The site on this bacterial Rieske 2Fe-2S domain-containing protein posed a mixed chemical problem: exposed strand backbone and nonpolar side chains lay among charges of both signs, and any polar group that a binder buried would need a partner in place of water. All structures and binding effects described here were plausible estimates from a computational model, and none was measured.

Target sequence: MGKSRENKRKPPREGRTITVGRAESVPVGRGATVKMKDGSEIALFNVGGQFHAIENFCPHKGYPIADSRLYGNIVECEHHGWRFDVRNGECYTKAGCSLERFDVAIEDGWIRITI

Starting antibody Fv: VH: QVQLQQSGAELVRAGSSVKMSCKASGYDFTDHYMNWVKQRPGQGLEWIGYIFPKSGSKSYNEKFKGKTTLTVDRSSSTAYMQLRSLTSEDAAVYFCARLGYGLNIKTKYNTYSWGQGTTLTVSS VL: DIQMTQTTSSLSASLGDRVTISCRASQDLDVPFNWYQQKPDGTVKLLIYYDDDLQSGVPSRFSGSGSGTDYSLTISNLEHEDIATYFCQQSDPSQLTFGGGTKLEIK

Backbone model:
Amino acid sequence: MGKSRENKRKPPREGRTITVGRAESVPVGRGATVKMKDGSEIALFNVGGQFHAIENFCPHKGYPIADSRLYGNIVECEHHGWRFDVRNGECYTKAGCSLERFDVAIEDGWIRITI
Amino acid sequence: QVQLQQSGAELVRAGSSVKMSCKASGYDFTDHYMNWVKQRPGQGLEWIGYIFPKSGSKSYNEKFKGKTTLTVDRSSSTAYMQLRSLTSEDAAVYFCARLGYGLNIKTKYNTYSWGQGTTLTVSS
Amino acid sequence: DIQMTQTTSSLSASLGDRVTISCRASQDLDVPFNWYQQKPDGTVKLLIYYDDDLQSGVPSRFSGSGSGTDYSLTISNLEHEDIATYFCQQSDPSQLTFGGGTKLEIK
């Protein structure tokens, strides 16, 4: 981990929809980091052509998960193996440690996230 | 290596049309937006519009609607820009470019590249 | 419409200098801010993307900074190859806009 991760926490809720990029920027079976202007981050995953967005901040030690191994709908944090369902942020490893999810829509190839 | 190879310089009469090309190589042409940019002599850069080759979906800067038509030939990995009703204001260098479409998304799959430019001269 | 203004159109500096090129957006930007270099032969390449990220292959003496409406490109330890015109760009996909450019000359 190269930088302090405290300022990489999820963006504050505003109920606002933002356009974050093109769907082709994230190949099927891969994740990517969405970098917000305020320094916060969202983890975005392409599962079989469907996009899901959750916090990019593993509650264990704050490690990013966007580039972690993806098994279907499950992302596994590479440091300690914590597992999350990318569709809803549910933590399968420890109760009470679920991640917030964000609504994602695809419009004419553009990825839109509601924060 | 991504390359965008543009067609040669054009000298065209005022009032007529011109169509210039941008041949792409080194990447999957159909999966990436192609942008076009105008630069008049001694001036800045002006975005014209983009086309998404897979679908043919386009967006134009309002200033260039009616002046410009963007098309692609997917089989030859070539993007085209047609300018109609040429005037002296259209004399410029025109670039095709990949200008990044990942916006807020940090990924190694989002690349940037510019063609060498095509010079258009408009004669009376 | 987001306008990008580079009020300095031409800048003269010496080899080894540190120079700063400024760009102002007409409103706060939600979208990435990029910097491009255009060499005298017309060739254009990306230097900085998403405000401050350095493009692969670009020397580390280039850096980007800024937020909101005010953005800067800094070139440290100026070299002869840095003679170029520098353009800022905001990335709203519905209306990409560029600054007017700042031409850098070595005296």
């Amino acid at each position: 981990m190269g930088k302090s991760r405290e300022n990489k926490r999820k963006p504050p809720r505003e109920g606002r929809t933002i356009t974050v990029g093109r769907a082709e920027s994230v190949p099927v079976g891969r994740g990517a980091t969405v970098k917000m202007k305020d320094g916060s981050e969202i983890a975005l995953f392409n599962v079989g052509g469907q996009f899901h967005a959750i916090e990019n901040f593993c509650p264990h030690k704050g490690y990013p998960i966007a580039d972690s191994r993806l098994y279907g709908n499950i992302v596994e944090c590479e440091h300690h193996g914590w597992r999350f369902d990318v569709r809803n942020g549910e933590c399968y490893t420890k109760a009470g440690c679920s991640l917030e999810r964000f609504d994602v829509a695809i419009e004419d190839g553009w990825i839109r996230i509601t924060i | 290596q991504v390359q965008l190879q543009q067609s040669g310089a054009e000298l065209v009469r005022a009032g007529s049309s011109v169509k210039m090309s941008c041949k792409a190589s080194g990447y999957d042409f159909t999966d990436h937006y192609m942008n076009w940019v105008k630069q008049r002599p001694g001036q800045g850069l002006e975005w014209i519009g983009y086309i998404f080759p897979k679908s043919g979906s386009k967006s134009y800067n309002e200033k260039f609607k009616g002046k410009t038509t963007l098309t692609v030939d997917r089989s030859s990995s070539t993007a085209y820009m047609q300018l109609r009703s040429l005037t002296s204001e259209d004399a410029a260098v025109y670039f095709c470019a990949r200008l990044g479409y990942g916006l807020n998304i940090k990924t190694k799959y989002n690349t940037y590249s510019w063609g060498q430019g095509t010079t258009l001269t408009v004669s009376s | 419409d987001i306008q990008m203004t580079q009020t300095t159109s031409s800048l003269s500096a010496s080899l080894g200098d540190r120079v700063t090129i400024s760009c102002r957006a007409s409103q706060d930007l939600d979208v990435p801010f990029n910097w491009y270099q255009q060499k005298p032969d017309g060739t254009v390449k990306l230097l900085i993307y998403y405000d401050d990220d350095l493009q692969s292959g670009v020397p580390s003496r280039f850096s980007g900074s800024g937020s909101g409406t005010d953005y800067s490109l800094t070139i440290s330890n100026l070299e002869h190859e840095d003679i170029a015109t520098y353009f800022c760009q905001q990335s709203d996909p519905s209306q990409l806009t560029f600054g007017g450019g700042t031409k850098l000359e070595i005296k």

Binder residues are marked HC (heavy chain) or LC (light chain) and numbered sequentially along each chain; unmarked residues belong to the target. In the starting design, the first baseline, CDR-H3 paired with the target backbone at V20, R22, T33 and K35, while LC aspartates met R16, K35 and K37.

HC Y101→N + LC P93→E gave a better predicted binder and became the baseline. The asparagine kept the tyrosine's backbone hydrogen bond and packing with R22, and traded packing against E24 and S25 for a hydrogen bond to E24. The glutamate still lay against W110, adding a hydrogen bond to T19 and a salt bridge to R112. These polar pairings may have outweighed salt bridges lost elsewhere, but neither substitution was tested alone.

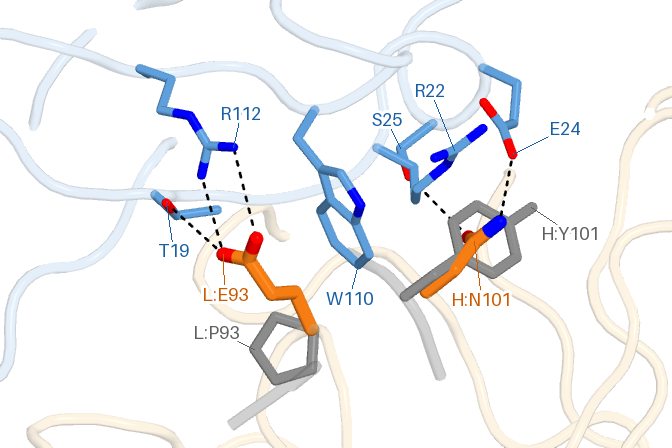
HC Y101→N + LC P93→E near R22, E24, W110 and R112, with old side chains gray, new ones orange and target residues blue. In every panel, a dashed line is a polar contact in that particular model; the discussion ignores those that don't recur across predictions.

With LC V31→E, predicted binding was stronger, and the substitution was carried forward. The backbone hydrogen bond to K37 persisted, and LC D53 regained its salt bridge to K35. The glutamate formed no salt bridge itself, so general attraction to the nearby target lysines was a possible explanation.

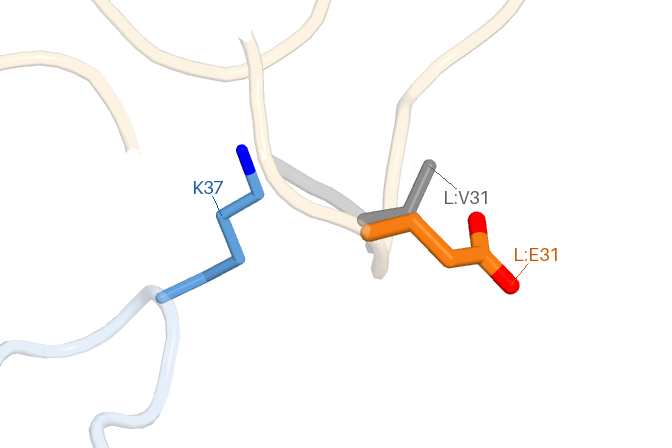
LC V31→E beside K37.

HC S57→T + LC P32→F was strongly disfavored by the calculation. The threonine hydrogen-bonded to D108, where the serine had lacked a lasting contact. The phenylalanine only grazed K35, as the proline had grazed K37, but LC E31 lost its backbone bond to K37 and HC F52 left E24.

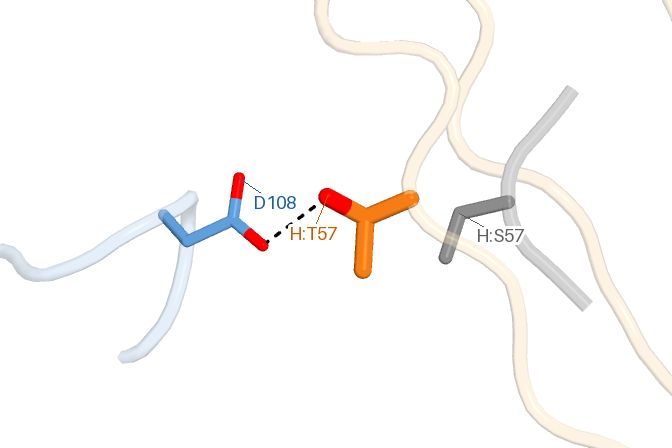
HC S57→T beside D108.

HC N104→L + LC P32→F made a much poorer predicted binder. Leucine preserved the backbone pairing with V20 and K35, but could not reproduce the asparagine's side-chain hydrogen bond to the K35 backbone. The bond from LC E31 to K37 vanished again, casting suspicion on the shared phenylalanine.

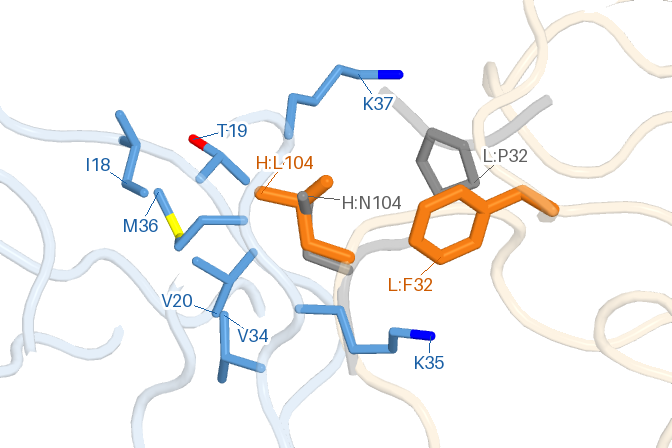
HC N104→L + LC P32→F near V20, K35 and K37.

HC K106→D + LC Y50→D was predicted to destabilize the complex greatly. HC D106 kept the backbone bond to T33 but brought a negative charge close to D67. LC D50 still rested against K35, without the tyrosine's hydrogen bonds. Repulsion and lost bonding could both have contributed.

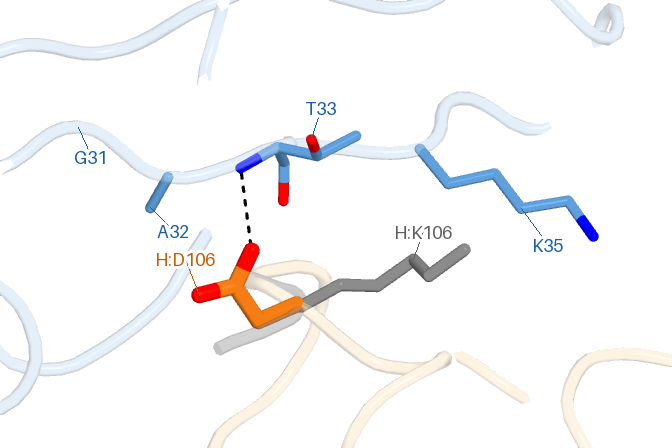
HC K106→D near A32, T33 and K35.

Predicted binding was far weaker with LC P32→F alone. Neither residue made much target contact, yet the binder shifted, separating LC E31 from K37 and HC F52 from E24 and undoing the packing of LC Y50 against K35. The compact, rigid proline probably maintained a loop shape that phenylalanine disrupted, which could account for both earlier designs carrying this substitution.

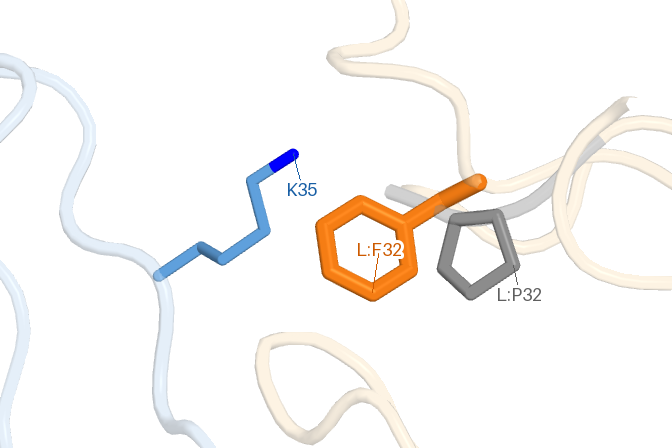
LC P32→F near K35, with the old binder overlaid on the new pose.

The calculation disfavored HC N101→D + HC L103→S. The aspartate gave up the backbone bond and packing with R22 and merely brushed S25. The serine made a backbone bond to V20 but lost the leucine's packing against V20, G21 and W110, a nonpolar patch that a small hydroxyl side chain would be expected to cover poorly.

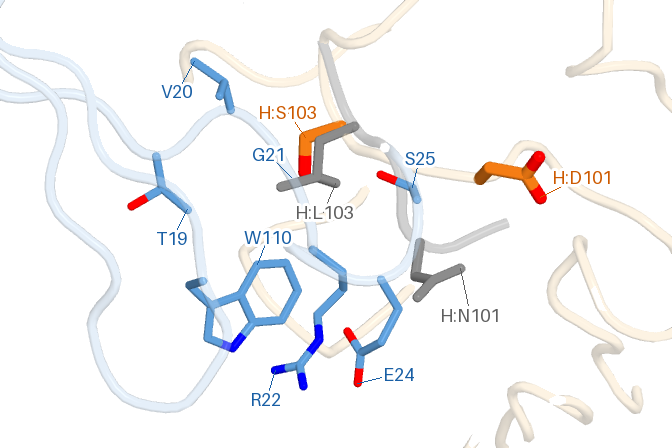
HC N101→D + HC L103→S near V20, G21, R22 and W110.

HC I105→T + LC Y50→D was a far poorer predicted binder. In the baseline, the isoleucine had nestled among V20, G21, S25, V26 and L44, and the tyrosine had held K35. The new complex could not be placed reliably, so its contacts were unknown, and lost hydrophobic burial remained only a plausible cause.

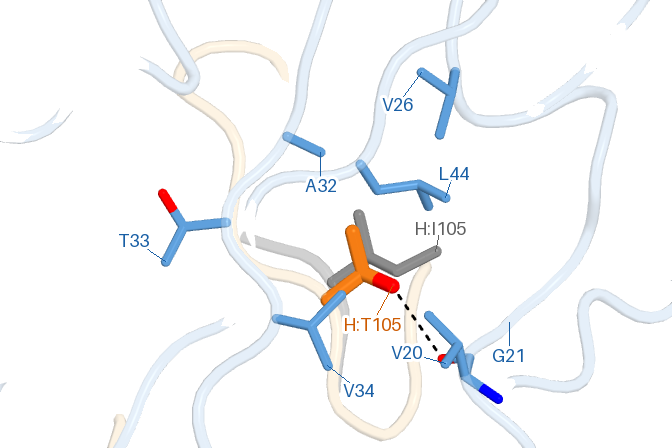
HC I105→T near V20, G21, V26 and L44.

HC Y109→G + LC E93→P weakened predicted binding. Glycine removed the tyrosine's packing against P27 and R30 and its hydrogen bond to R30. The restored proline retained contact with W110 but offered no polar partner for T19 or R112. Either loss could have mattered.

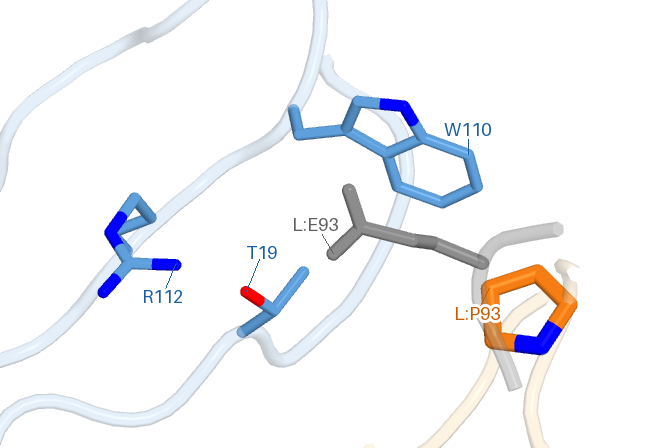
LC E93→P near T19, W110 and R112.

For HC G100→P + HC N101→Q, the prediction was a markedly destabilized complex. Neither glycine nor proline engaged the target steadily, and the glutamine lost the asparagine's hold on R22. HC Y109 also left P27, suggesting that the constrained proline, the longer amide or both had reshaped CDR-H3.

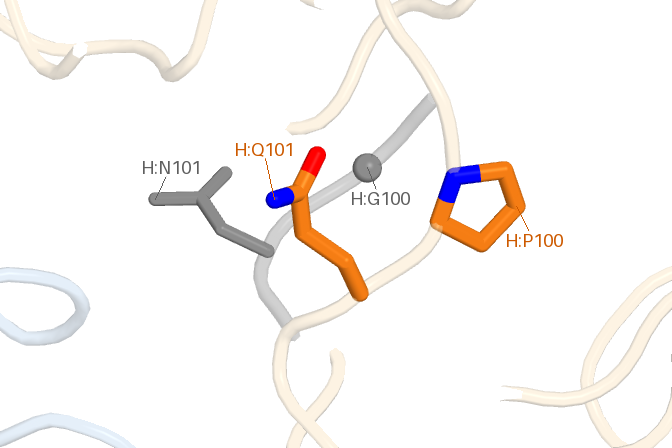
HC G100→P + HC N101→Q, with the old binder overlaid on the new pose.

HC Y109→E + LC E93→V was heavily disfavored by the calculation. The new glutamate made no lasting contact, even with the oppositely charged R30 that the tyrosine had engaged. Valine, like proline, lay against W110 without bonding to T19 or R112, and HC L103 lost its own packing against W110.

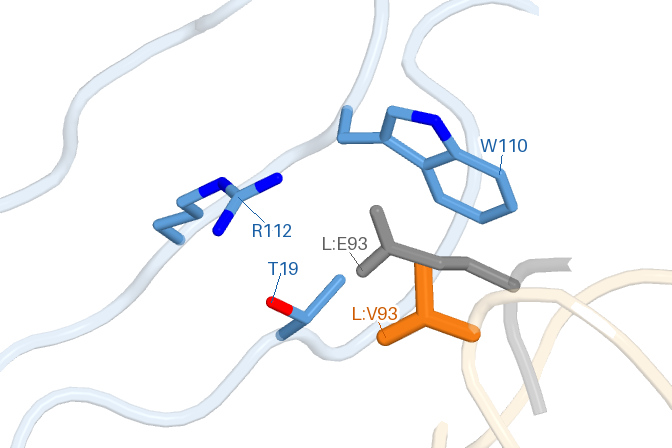
LC E93→V near T19, W110 and R112.

HC D31→E + HC T107→F was predicted to stabilize the complex and became the baseline. The threonine had touched S25 and hydrogen-bonded to its backbone; the phenylalanine gave up that bond and spread across S25, V26 and A32. The aspartate had sat against the like-charged E24, whereas the glutamate only skimmed P27, and E24 gained hydrogen bonds from HC Y33 and HC S55. Broader nonpolar contact and relieved repulsion were both plausible causes.

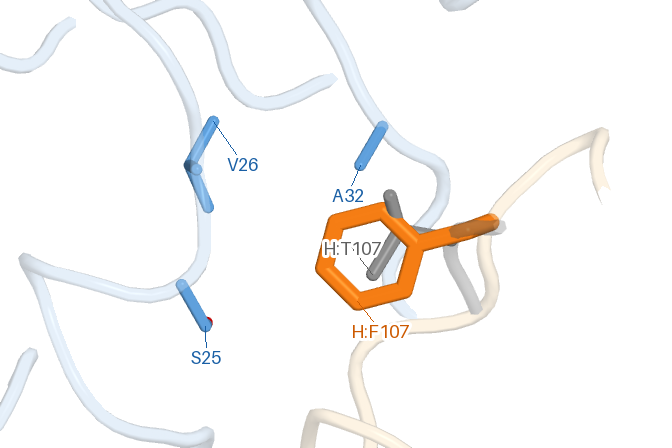
HC T107→F near S25, V26 and A32.

Predicted binding became much weaker with HC N104→S + LC F33→G. Serine kept the backbone pairing with V20 and K35 but lost the side-chain bond to the K35 backbone. LC F33 had scarcely reached K37, and glycine made no steady contact. These small differences hardly explained so large an effect; removing the ring may have loosened the antibody's own packing.

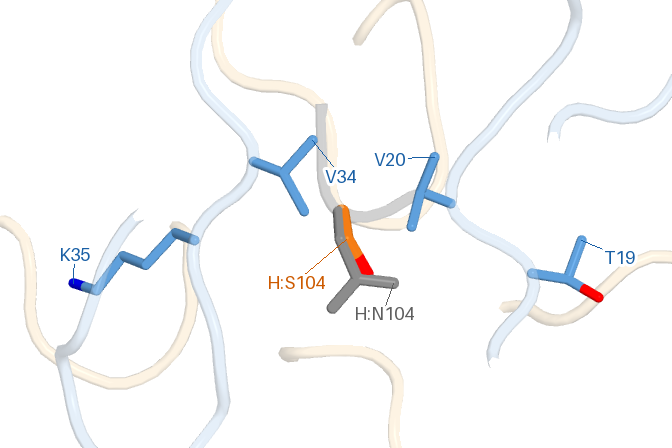
HC N104→S near V20, V34 and K35.

HC F107→Q + LC F33→Y produced a much poorer predicted binder. The polar glutamine no longer covered S25, V26 and A32, and E24 lost its hydrogen bonds from HC S55 and HC S57. The tyrosine remained as marginal to K37 as its predecessor, although an effect within the antibody could not be excluded.

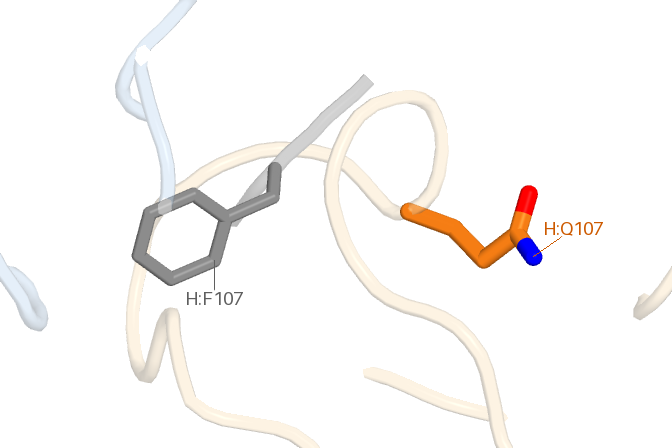
HC F107→Q, with the old binder overlaid on the new pose.

HC F107→L + LC D52→W left predicted binding about the same, and the baseline was retained. Leucine touched S25 and A32 only lightly, while tryptophan exchanged the K35 salt bridge for glancing contact with K37 and G39. New packing of HC N101 against S25 and HC I105 against V26 may have compensated.

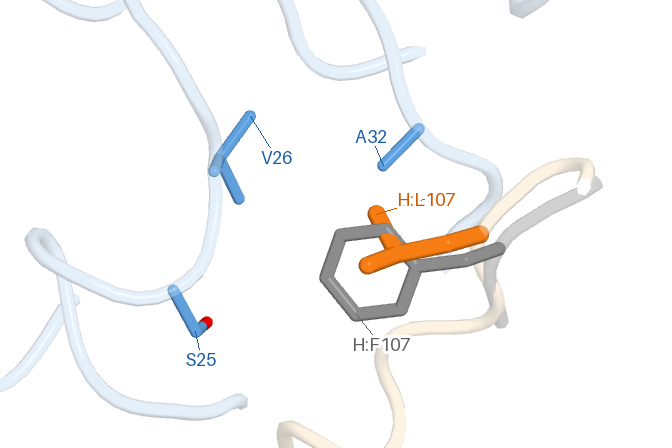
HC F107→L near S25, V26 and A32.

The calculation disfavored HC N104→Y + LC E93→P. Tyrosine kept the backbone pairing and reached M36, but lacked the asparagine's side-chain bond to K35. Proline stayed against W110 without the R112 salt bridge, and HC L103 no longer packed against T19, V20 or W110. The added contact apparently did not offset these losses.

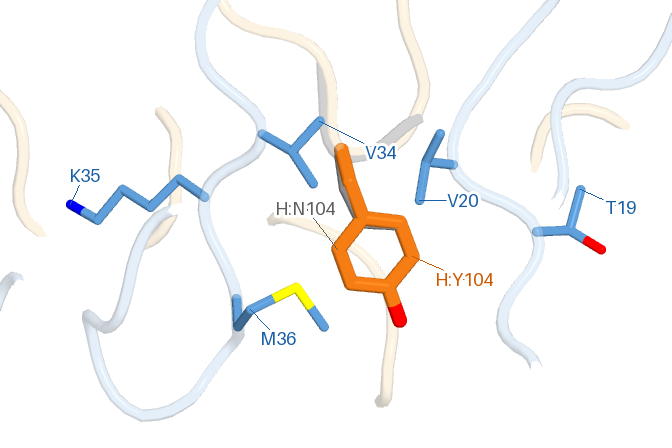
HC N104→Y near V20, K35 and M36.

The best design combined HC D31→E + HC Y101→N + HC T107→F + LC V31→E + LC P93→E. It was a far better predicted binder than the start, with a confidently modelled interface.

Final sequences: VH: QVQLQQSGAELVRAGSSVKMSCKASGYDFTEHYMNWVKQRPGQGLEWIGYIFPKSGSKSYNEKFKGKTTLTVDRSSSTAYMQLRSLTSEDAAVYFCARLGNGLNIKFKYNTYSWGQGTTLTVSS VL: DIQMTQTTSSLSASLGDRVTISCRASQDLDEPFNWYQQKPDGTVKLLIYYDDDLQSGVPSRFSGSGSGTDYSLTISNLEHEDIATYFCQQSDESQLTFGGGTKLEIK

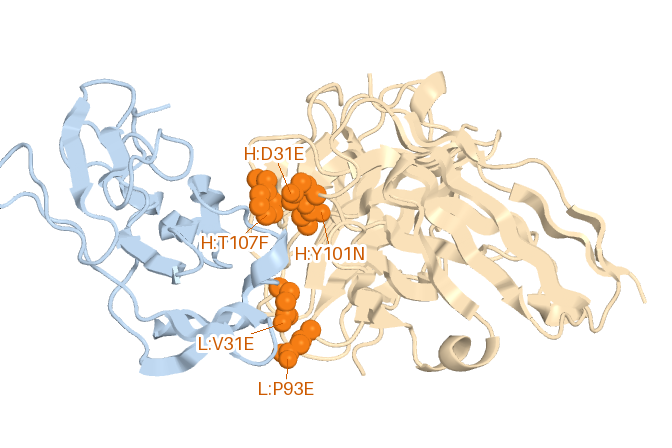
The whole final complex, with the target pale blue, the binder pale orange and the substituted side chains as orange spheres.

Overall, the predictions favored a CDR-H3 whose backbone, from HC L103 to HC K106, paired with V20, T33 and K35. Nonpolar side chains covered the adjoining surface: HC L103 at V20 and W110, HC I105 at V20 and L44, and HC F107 at V26 and A32, where leucine was tolerated in one combination. Short amides suited HC 101 and HC 104, the latter bonding to the K35 backbone. Around this core, the favored designs placed LC E93 against R112, LC Y50 and acidic LC residues near K35 and K37, and HC hydroxyl groups around E24.

The clearest substitution to avoid was LC P32→F, which was disfavored on its own. Paired substitutions gave less specific predictions against small or polar replacements for the nonpolar CDR-H3 residues, carboxylates close to E24 or D67, proline at HC 100, and loss of the rings at HC 109, LC 33 or LC 50.